User: The target is a bacterial putative toxin-antitoxin system toxin component, PIN family.

Target sequence: MKIVLDTNVFISGIFWSGPPYQILKAWQQRKIELIVSQEILNEYDHVSKALSEKYPAIDLSPFIELLTIHAELCVPEKLKEPISRDPDDDKFIACALSAKIKIIVTGDKDLLSVSGYQGINIMKPSSFVKKGYF

Starting minibinder: QKLTEKEKKRKFPKNYLERFIEFSTQLILIAFENGDDEKTFKYFNRFIKNASKYLKVLANDDDDELYAFLLAAQ

Predicted starting complex, target first:
Amino acid sequence: MKIVLDTNVFISGIFWSGPPYQILKAWQQRKIELIVSQEILNEYDHVSKALSEKYPAIDLSPFIELLTIHAELCVPEKLKEPISRDPDDDKFIACALSAKIKIIVTGDKDLLSVSGYQGINIMKPSSFVKKGYF
Amino acid sequence: QKLTEKEKKRKFPKNYLERFIEFSTQLILIAFENGDDEKTFKYFNRFIKNASKYLKVLANDDDDELYAFLLAAQ
Repeated sequence: MKIVLDTNVFISGIFWSGPPYQILKAWQQRKIELIVSQEILNEYDHVSKALSEKYPAIDLSPFIELLTIHAELCVPEKLKEPISRDPDDDKFIACALSAKIKIIVTGDKDLLSVSGYQGINIMKPSSFVKKGYF
Repeated sequence: QKLTEKEKKRKFPKNYLERFIEFSTQLILIAFENGDDEKTFKYFNRFIKNASKYLKVLANDDDDELYAFLLAAQ
């Protein structure tokens, strides 16, 4: 099973108990696969560096480097038009369209509101865990 | 199971440290199994340095501002 994670789910999986961590752990254990694009990796890296600059004892580089080794890198086609109310979210939509089974896991209401666009299933972390893929 | 705010705050320091250790050791093992001595050494030294930094934060109870920031970002 290949899925796209929004940035907040990825970060939450590192710091909090609950479904985002369960998903991140399943990926680490190779029970599910993550799809990333270069734009998504750049956002993860940017947020990671900003957090470390503010809190120097925090280092997210092992999580990002494991993504570069284990995640599938896609080269998405550009979207013809904006889809989400927040244009920064469109990178996750474009990445999901590169997959046969199109899943985005997010808590973001703007992304959730466009679920169904071109066959993309957009769901909360708790809903994805309930599906039982892992 | 829904956690209270007290339970979330109590678990928070352990969560990051545990996951940092798990992911860092996986990277070290991957580099070691690939025969990449340079990355093995780099990842091990980074792991030791950054785990030590975080342990100092825990010893001084300096994680409250990070907890509040991440809670607000949820």

Reply: Every structure and binding effect described here is a computational prediction, not a measurement.

User: Is the binder with E22S and D62F better, worse or the same as the start?

Reply: Better, by prediction, so it becomes the incumbent. Position 22 in the binder's first helix trades a salt bridge with target Lys25 for a hydrogen bond to target Gln28. Loop position 62 has no steady contact either way, and neither mutation can claim the gain alone.

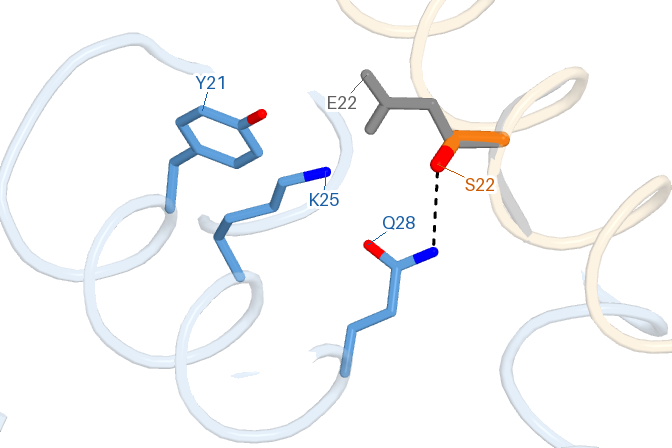
E22S near target Lys25 and Gln28, with old side chains gray, new ones orange and target residues blue. The close-ups each come from a single predicted structure, whose polar contacts are dashed; a bond that most other predictions lack is treated as absent in the text.

User: If I drop the R10I, F69E, A73F variant, do I miss a better binder?

Reply: No, predicted binding is about the same, so the incumbent stays. In the third helix, Glu69 swaps packing on target Leu51 for a salt bridge with Lys54, while the larger Phe73 reaches target Asn8, Ile11, Ser12 and Val47. Position 10 stays off the interface. The added contacts bring no net gain.

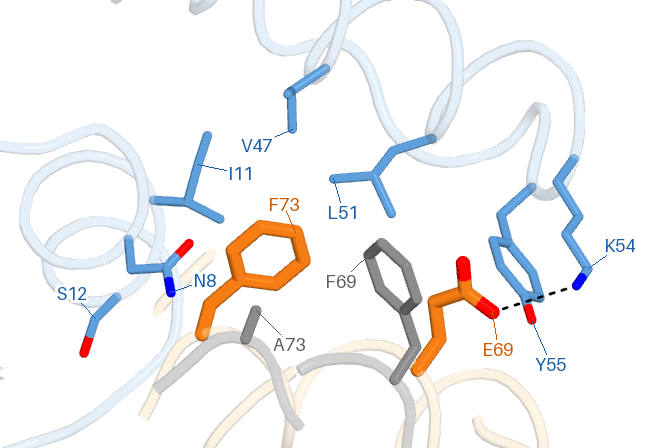
A73F and F69E with target Ile11, Val47 and Lys54.

User: Do R19K, Q26E, N50S and F62D undermine what the incumbent does well?

Reply: Yes, severely, in the model. Binder Arg19 hydrogen-bonds to the backbone of target Gly13 and Trp16; lysine bonds to Gly13 and Ile14 instead, perhaps a poor substitute for arginine's broad tip. Glu26 gains target His70, Ser50 keeps target Asp59, and position 62 remains uninvolved.

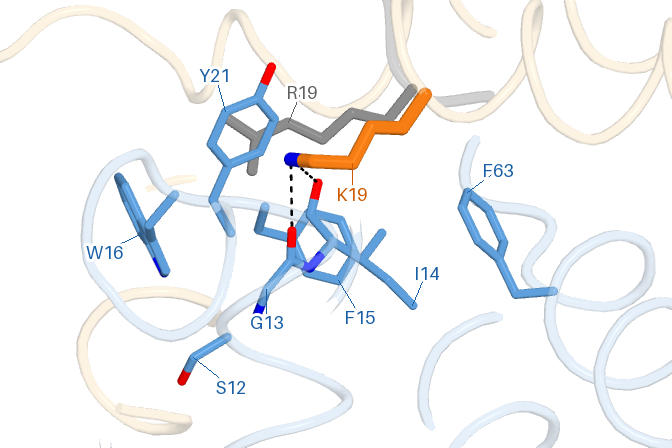
R19K beside target Gly13, Ile14 and Trp16.

User: I need to at least match the incumbent. Does R19K with L66K, Y67E and A73L clear that bar?

Reply: No, it is predicted to fall far short. Lys19 keeps the backbone bonds this time, but the new charges at binder positions 66 and 67 lose contact with target Tyr55 and Trp16. Leu73 reaches that tryptophan, yet the lost aromatic packing may matter more.

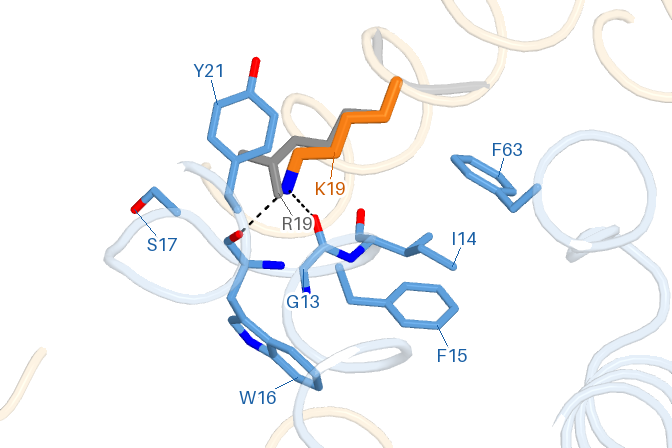
R19K with target Gly13, Ile14 and Trp16.

User: Do R19M, F23T and S24Y enhance affinity?

Reply: No, predicted affinity is diminished. Met19 packs but cannot donate arginine's hydrogen bonds, and the small Thr23 loses target Leu24 and Trp27. Tyr24's new bond to target Asp59 apparently cannot compensate.

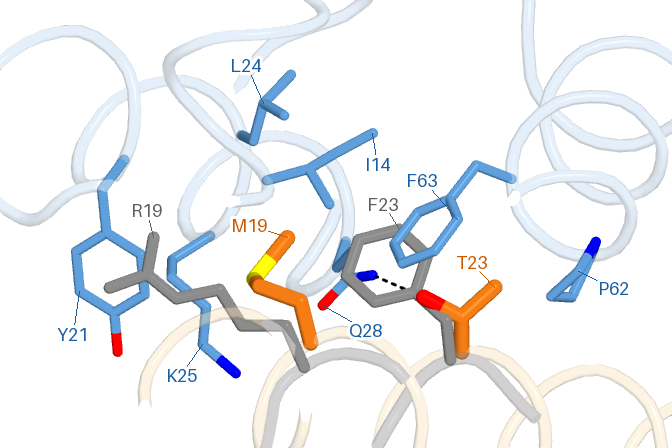
R19M and F23T near target Tyr21, Leu24 and Phe63.

User: Does combining L27E, Y54E and L71I improve affinity?

Reply: No, computed affinity drops sharply, and the model cannot place the binder reliably. In the incumbent, Leu27 rests on target Pro62, Glu65 and Leu66, Tyr54 on target Ala57 and Ile58, and Leu71 on target Trp16. Glutamates plausibly clash with such largely nonpolar surroundings.

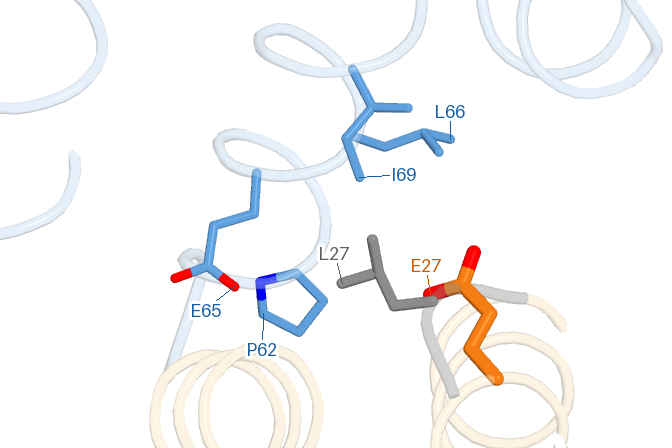
L27E laid onto the earlier design's pose, near target Pro62, Glu65 and Leu66.

User: How does R19L with F23Y, S24R and N50H compare?

Reply: Far worse by prediction, with no dependable binding arrangement. Leucine cannot supply Arg19's hydrogen bonds, and tyrosine brings a hydroxyl toward target Leu24, Trp27 and Phe63. Those are possible causes, but the bulkier residues at 24 and 50 could contribute.

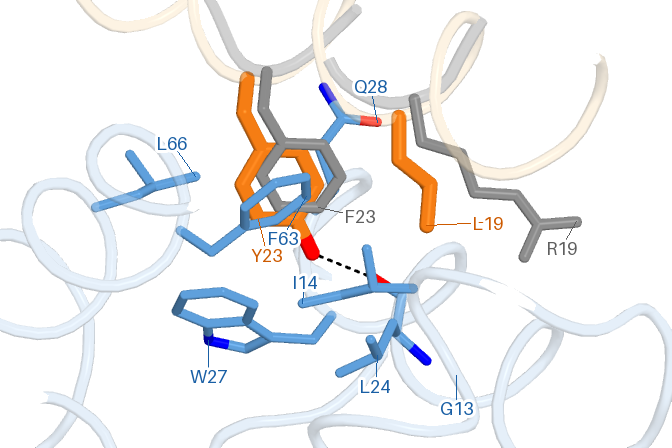
F23Y and R19L with target Gly13, Trp27 and Phe63.

User: Would skipping I30P with F69K cost me a better binder?

Reply: No, expected binding declines steeply and the docking becomes uncertain. Binder Ile30 only grazes the target, but proline could break the first helix. Lys69 gives up phenylalanine's packing on target Leu51 and may repel target Lys54.

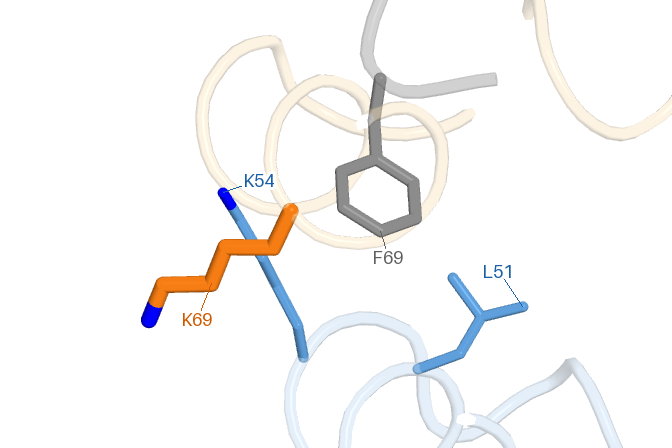
F69K laid onto the earlier design's pose, beside target Leu51 and Lys54.

User: Do Q26E and L70A undermine the incumbent?

Reply: Yes, predicted binding weakens. Glu26 gains a bond to target His70 but loses one to the backbone of target Gln28. Ala70 still meets target Phe15 and Trp16, with less surface to offer, and binder Tyr54 loses its packing.

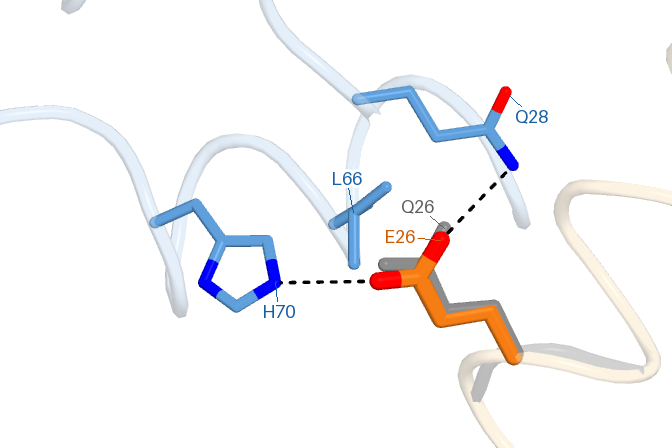
Q26E with target Gln28, Leu66 and His70.

User: Does the S22L, L71F variant at least match the incumbent?

Reply: No, it falls far short in the model. Leu22 touches target Gln28 without serine's hydrogen bond, and Phe71 loses leucine's contact with target Trp16. Extra hydrophobic bulk seems no substitute for fit.

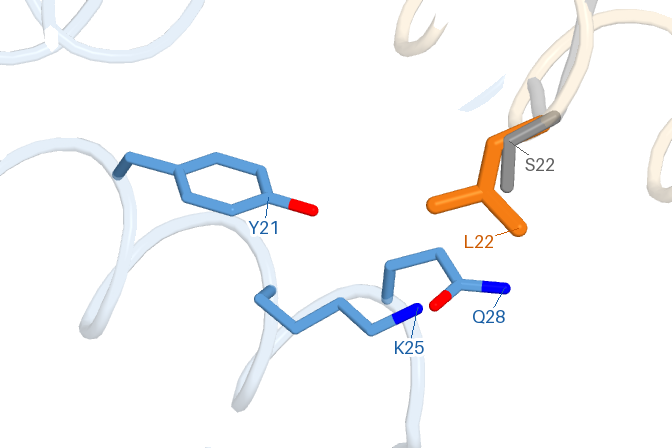
S22L near target Lys25 and Gln28.

User: Is affinity enhanced by R19V and F20N?

Reply: No, it is predicted to diminish. Val19 keeps target Tyr21 and Phe63 but loses the backbone bonds. Asn20 bonds to the backbone of target Asp59 while giving up packing on Pro62. Both shorter side chains probably leave this surface less well covered.

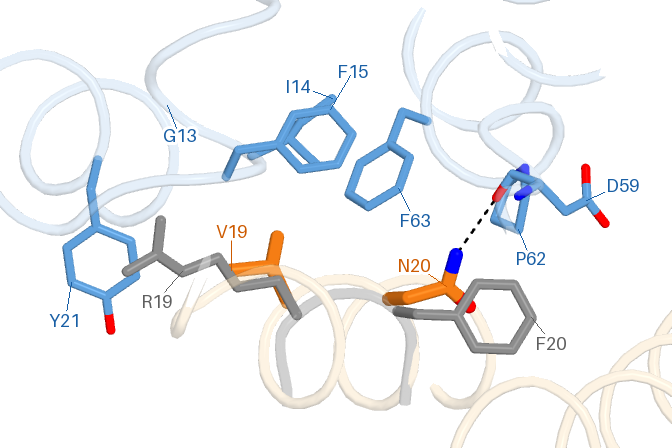
R19V and F20N with target Tyr21, Asp59 and Phe63.

User: Do Y54F, F69E and A73F improve affinity?

Reply: Yes, predicted affinity improves, making this the incumbent. Glu69 again pairs with target Lys54, and Phe73 covers target Ile11 and Val47. Phe54, in the second helix, keeps target Ala57 and Ile58. The earlier round with R10I in place of Y54F only tied, so removing the hydroxyl may help, or R10I may have hurt; the contacts don't settle it.

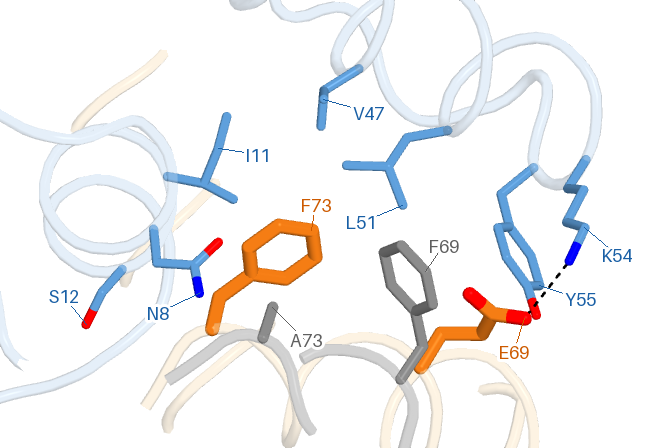
A73F and F69E beside target Ile11, Val47 and Lys54.

User: Is Y16W with F73I better, worse or the same?

Reply: Worse, as modelled. Binder Trp16 packs more widely but loses tyrosine's bond to the backbone of target Asp59. Ile73 no longer reaches target Ser12 or Val47, suggesting that this spot suits a longer, flatter side chain.

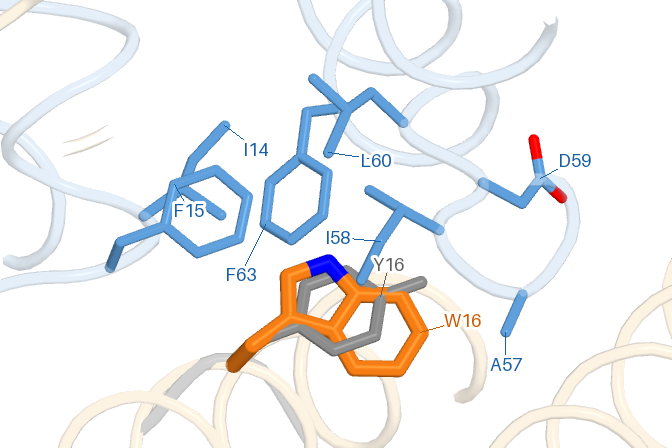
Y16W among target Phe15, Ile58 and Asp59.

User: If I set aside N50R, A72S and Q74I, am I missing a better binder?

Reply: No, predicted binding holds level, and the incumbent stays. Arg50 forms a salt bridge with target Asp59, Ser72 only brushes target Asn8, and Ile74 keeps target Trp16. Binder Phe73 loses target Ser12, which may offset any gain.

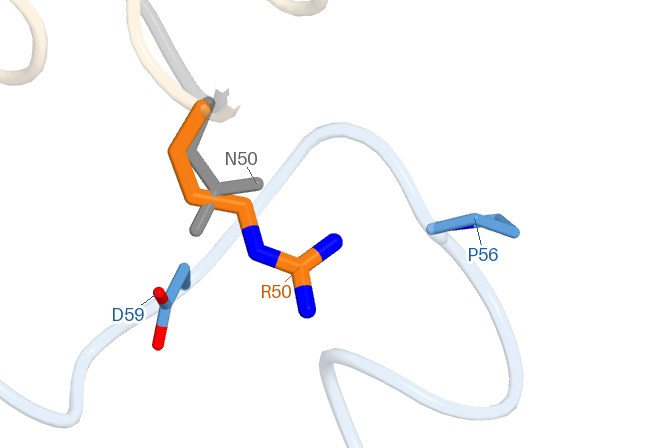
N50R beside target Pro56 and Asp59.

User: Do F12V and F23L undermine the incumbent?

Reply: Yes, computed binding falls. Val12 retains target Phe15 and Trp16, whereas Leu23 loses target Leu24 and Trp27, as threonine did. That points tentatively to the missing ring at 23.

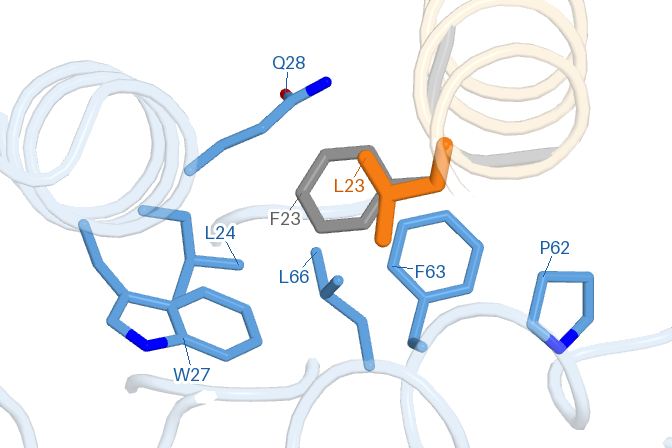
F23L with target Leu24, Trp27 and Phe63.

User: Does F12V with Y16F, N50D and K53E clear the incumbent's bar?

Reply: Yes, it is predicted to surpass it and becomes the incumbent. Val12 keeps its packing, and Phe16 trades the backbone bond for contact with target Ile14 in a hydrophobic patch. Yet Asp50 sits near the like-charged target Asp59, and Glu53 loses target Ala57, so the contacts explain the gain only partly.

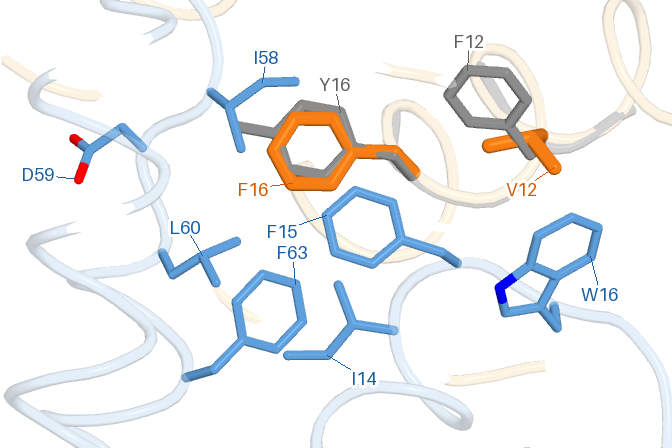
Y16F and F12V with target Ile14, Phe15 and Trp16.

User: Do F16Y, F20L and Q26D enhance affinity?

Reply: No, modelled affinity is greatly diminished. Tyr16 regains its backbone bond but loses target Ile14, Leu20 leaves target Asp59, and the shorter Asp26 misses the backbone of target Gln28. Several small losses along the first helix may add up.

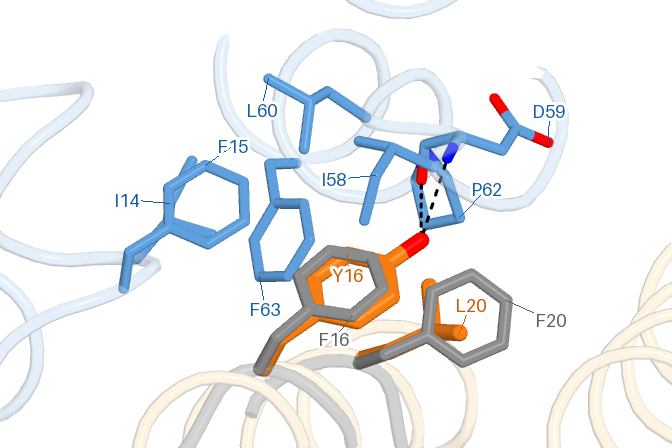
F16Y and F20L near target Ile14, Asp59 and Pro62.

User: Does affinity improve with S24A, R46I, D50I and Q74A?

Reply: No, it is predicted to drop heavily, and no trustworthy complex emerges. Ile46 cannot replace arginine's salt bridge with target Glu65, a plausible cause. The other mutations alter residues that sat by target Pro62, Asp59 and Trp16.

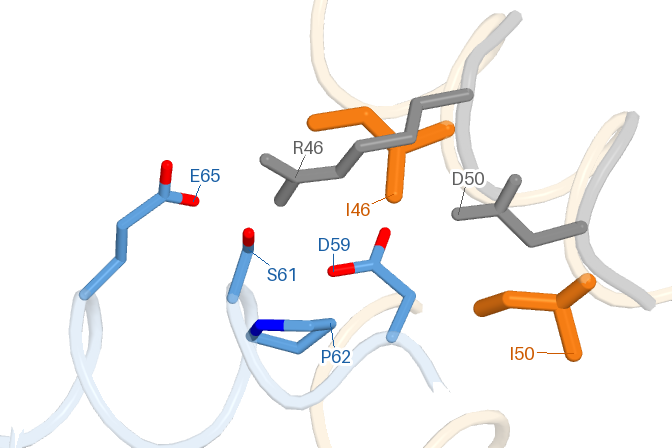
R46I and D50I laid onto the earlier design's pose, near target Asp59 and Glu65.

User: How does K56E with D61G and L70V compare?

Reply: About the same by prediction, so the incumbent stays. Binder positions 56 and 61 make no lasting contact, and Val70 preserves leucine's packing on target Phe15 and Trp16.

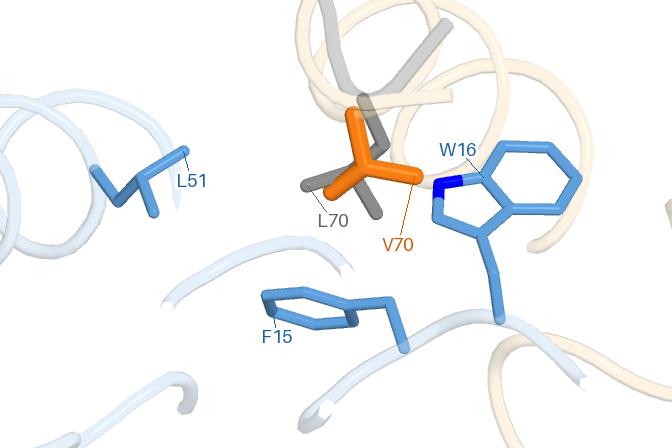
L70V with target Phe15 and Trp16.

User: Which design is best overall, and what does this target want?

Reply: The best carries F12V, Y16F, E22S, N50D, K53E, Y54F, D62F, F69E and A73F, and is predicted to bind far better than the start.

Final sequence: QKLTEKEKKRKVPKNFLERFISFSTQLILIAFENGDDEKTFKYFNRFIKDASEFLKVLANDFDDELYAELLAFQ

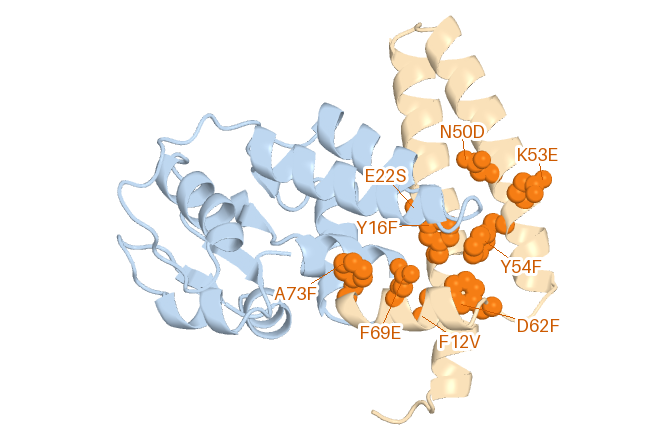
The final complex, target pale blue and binder pale orange, with side chains that differ from the start as orange spheres.

Although mutations always came in groups, the predictions favor a first helix with arginine at 19 to bond the target's backbone, phenylalanines at 16, 20 and 23, and leucine at 27. Serine at 22 and glutamine at 26 suit target Gln28.

Elsewhere they favor Arg46 against target Glu65, Phe54 against target Ile58, Glu69 against target Lys54, and Phe73 over target Ile11 and Val47. Binder positions 12, 66, 67, 70 and 71 should keep hydrophobic side chains around target Phe15, Trp16 and Tyr55, with valine tolerated at 12 and 70.

They argue against replacing Arg19, shrinking Phe23, putting charges at 27, 54, 66 or 67, and placing proline in the first helix.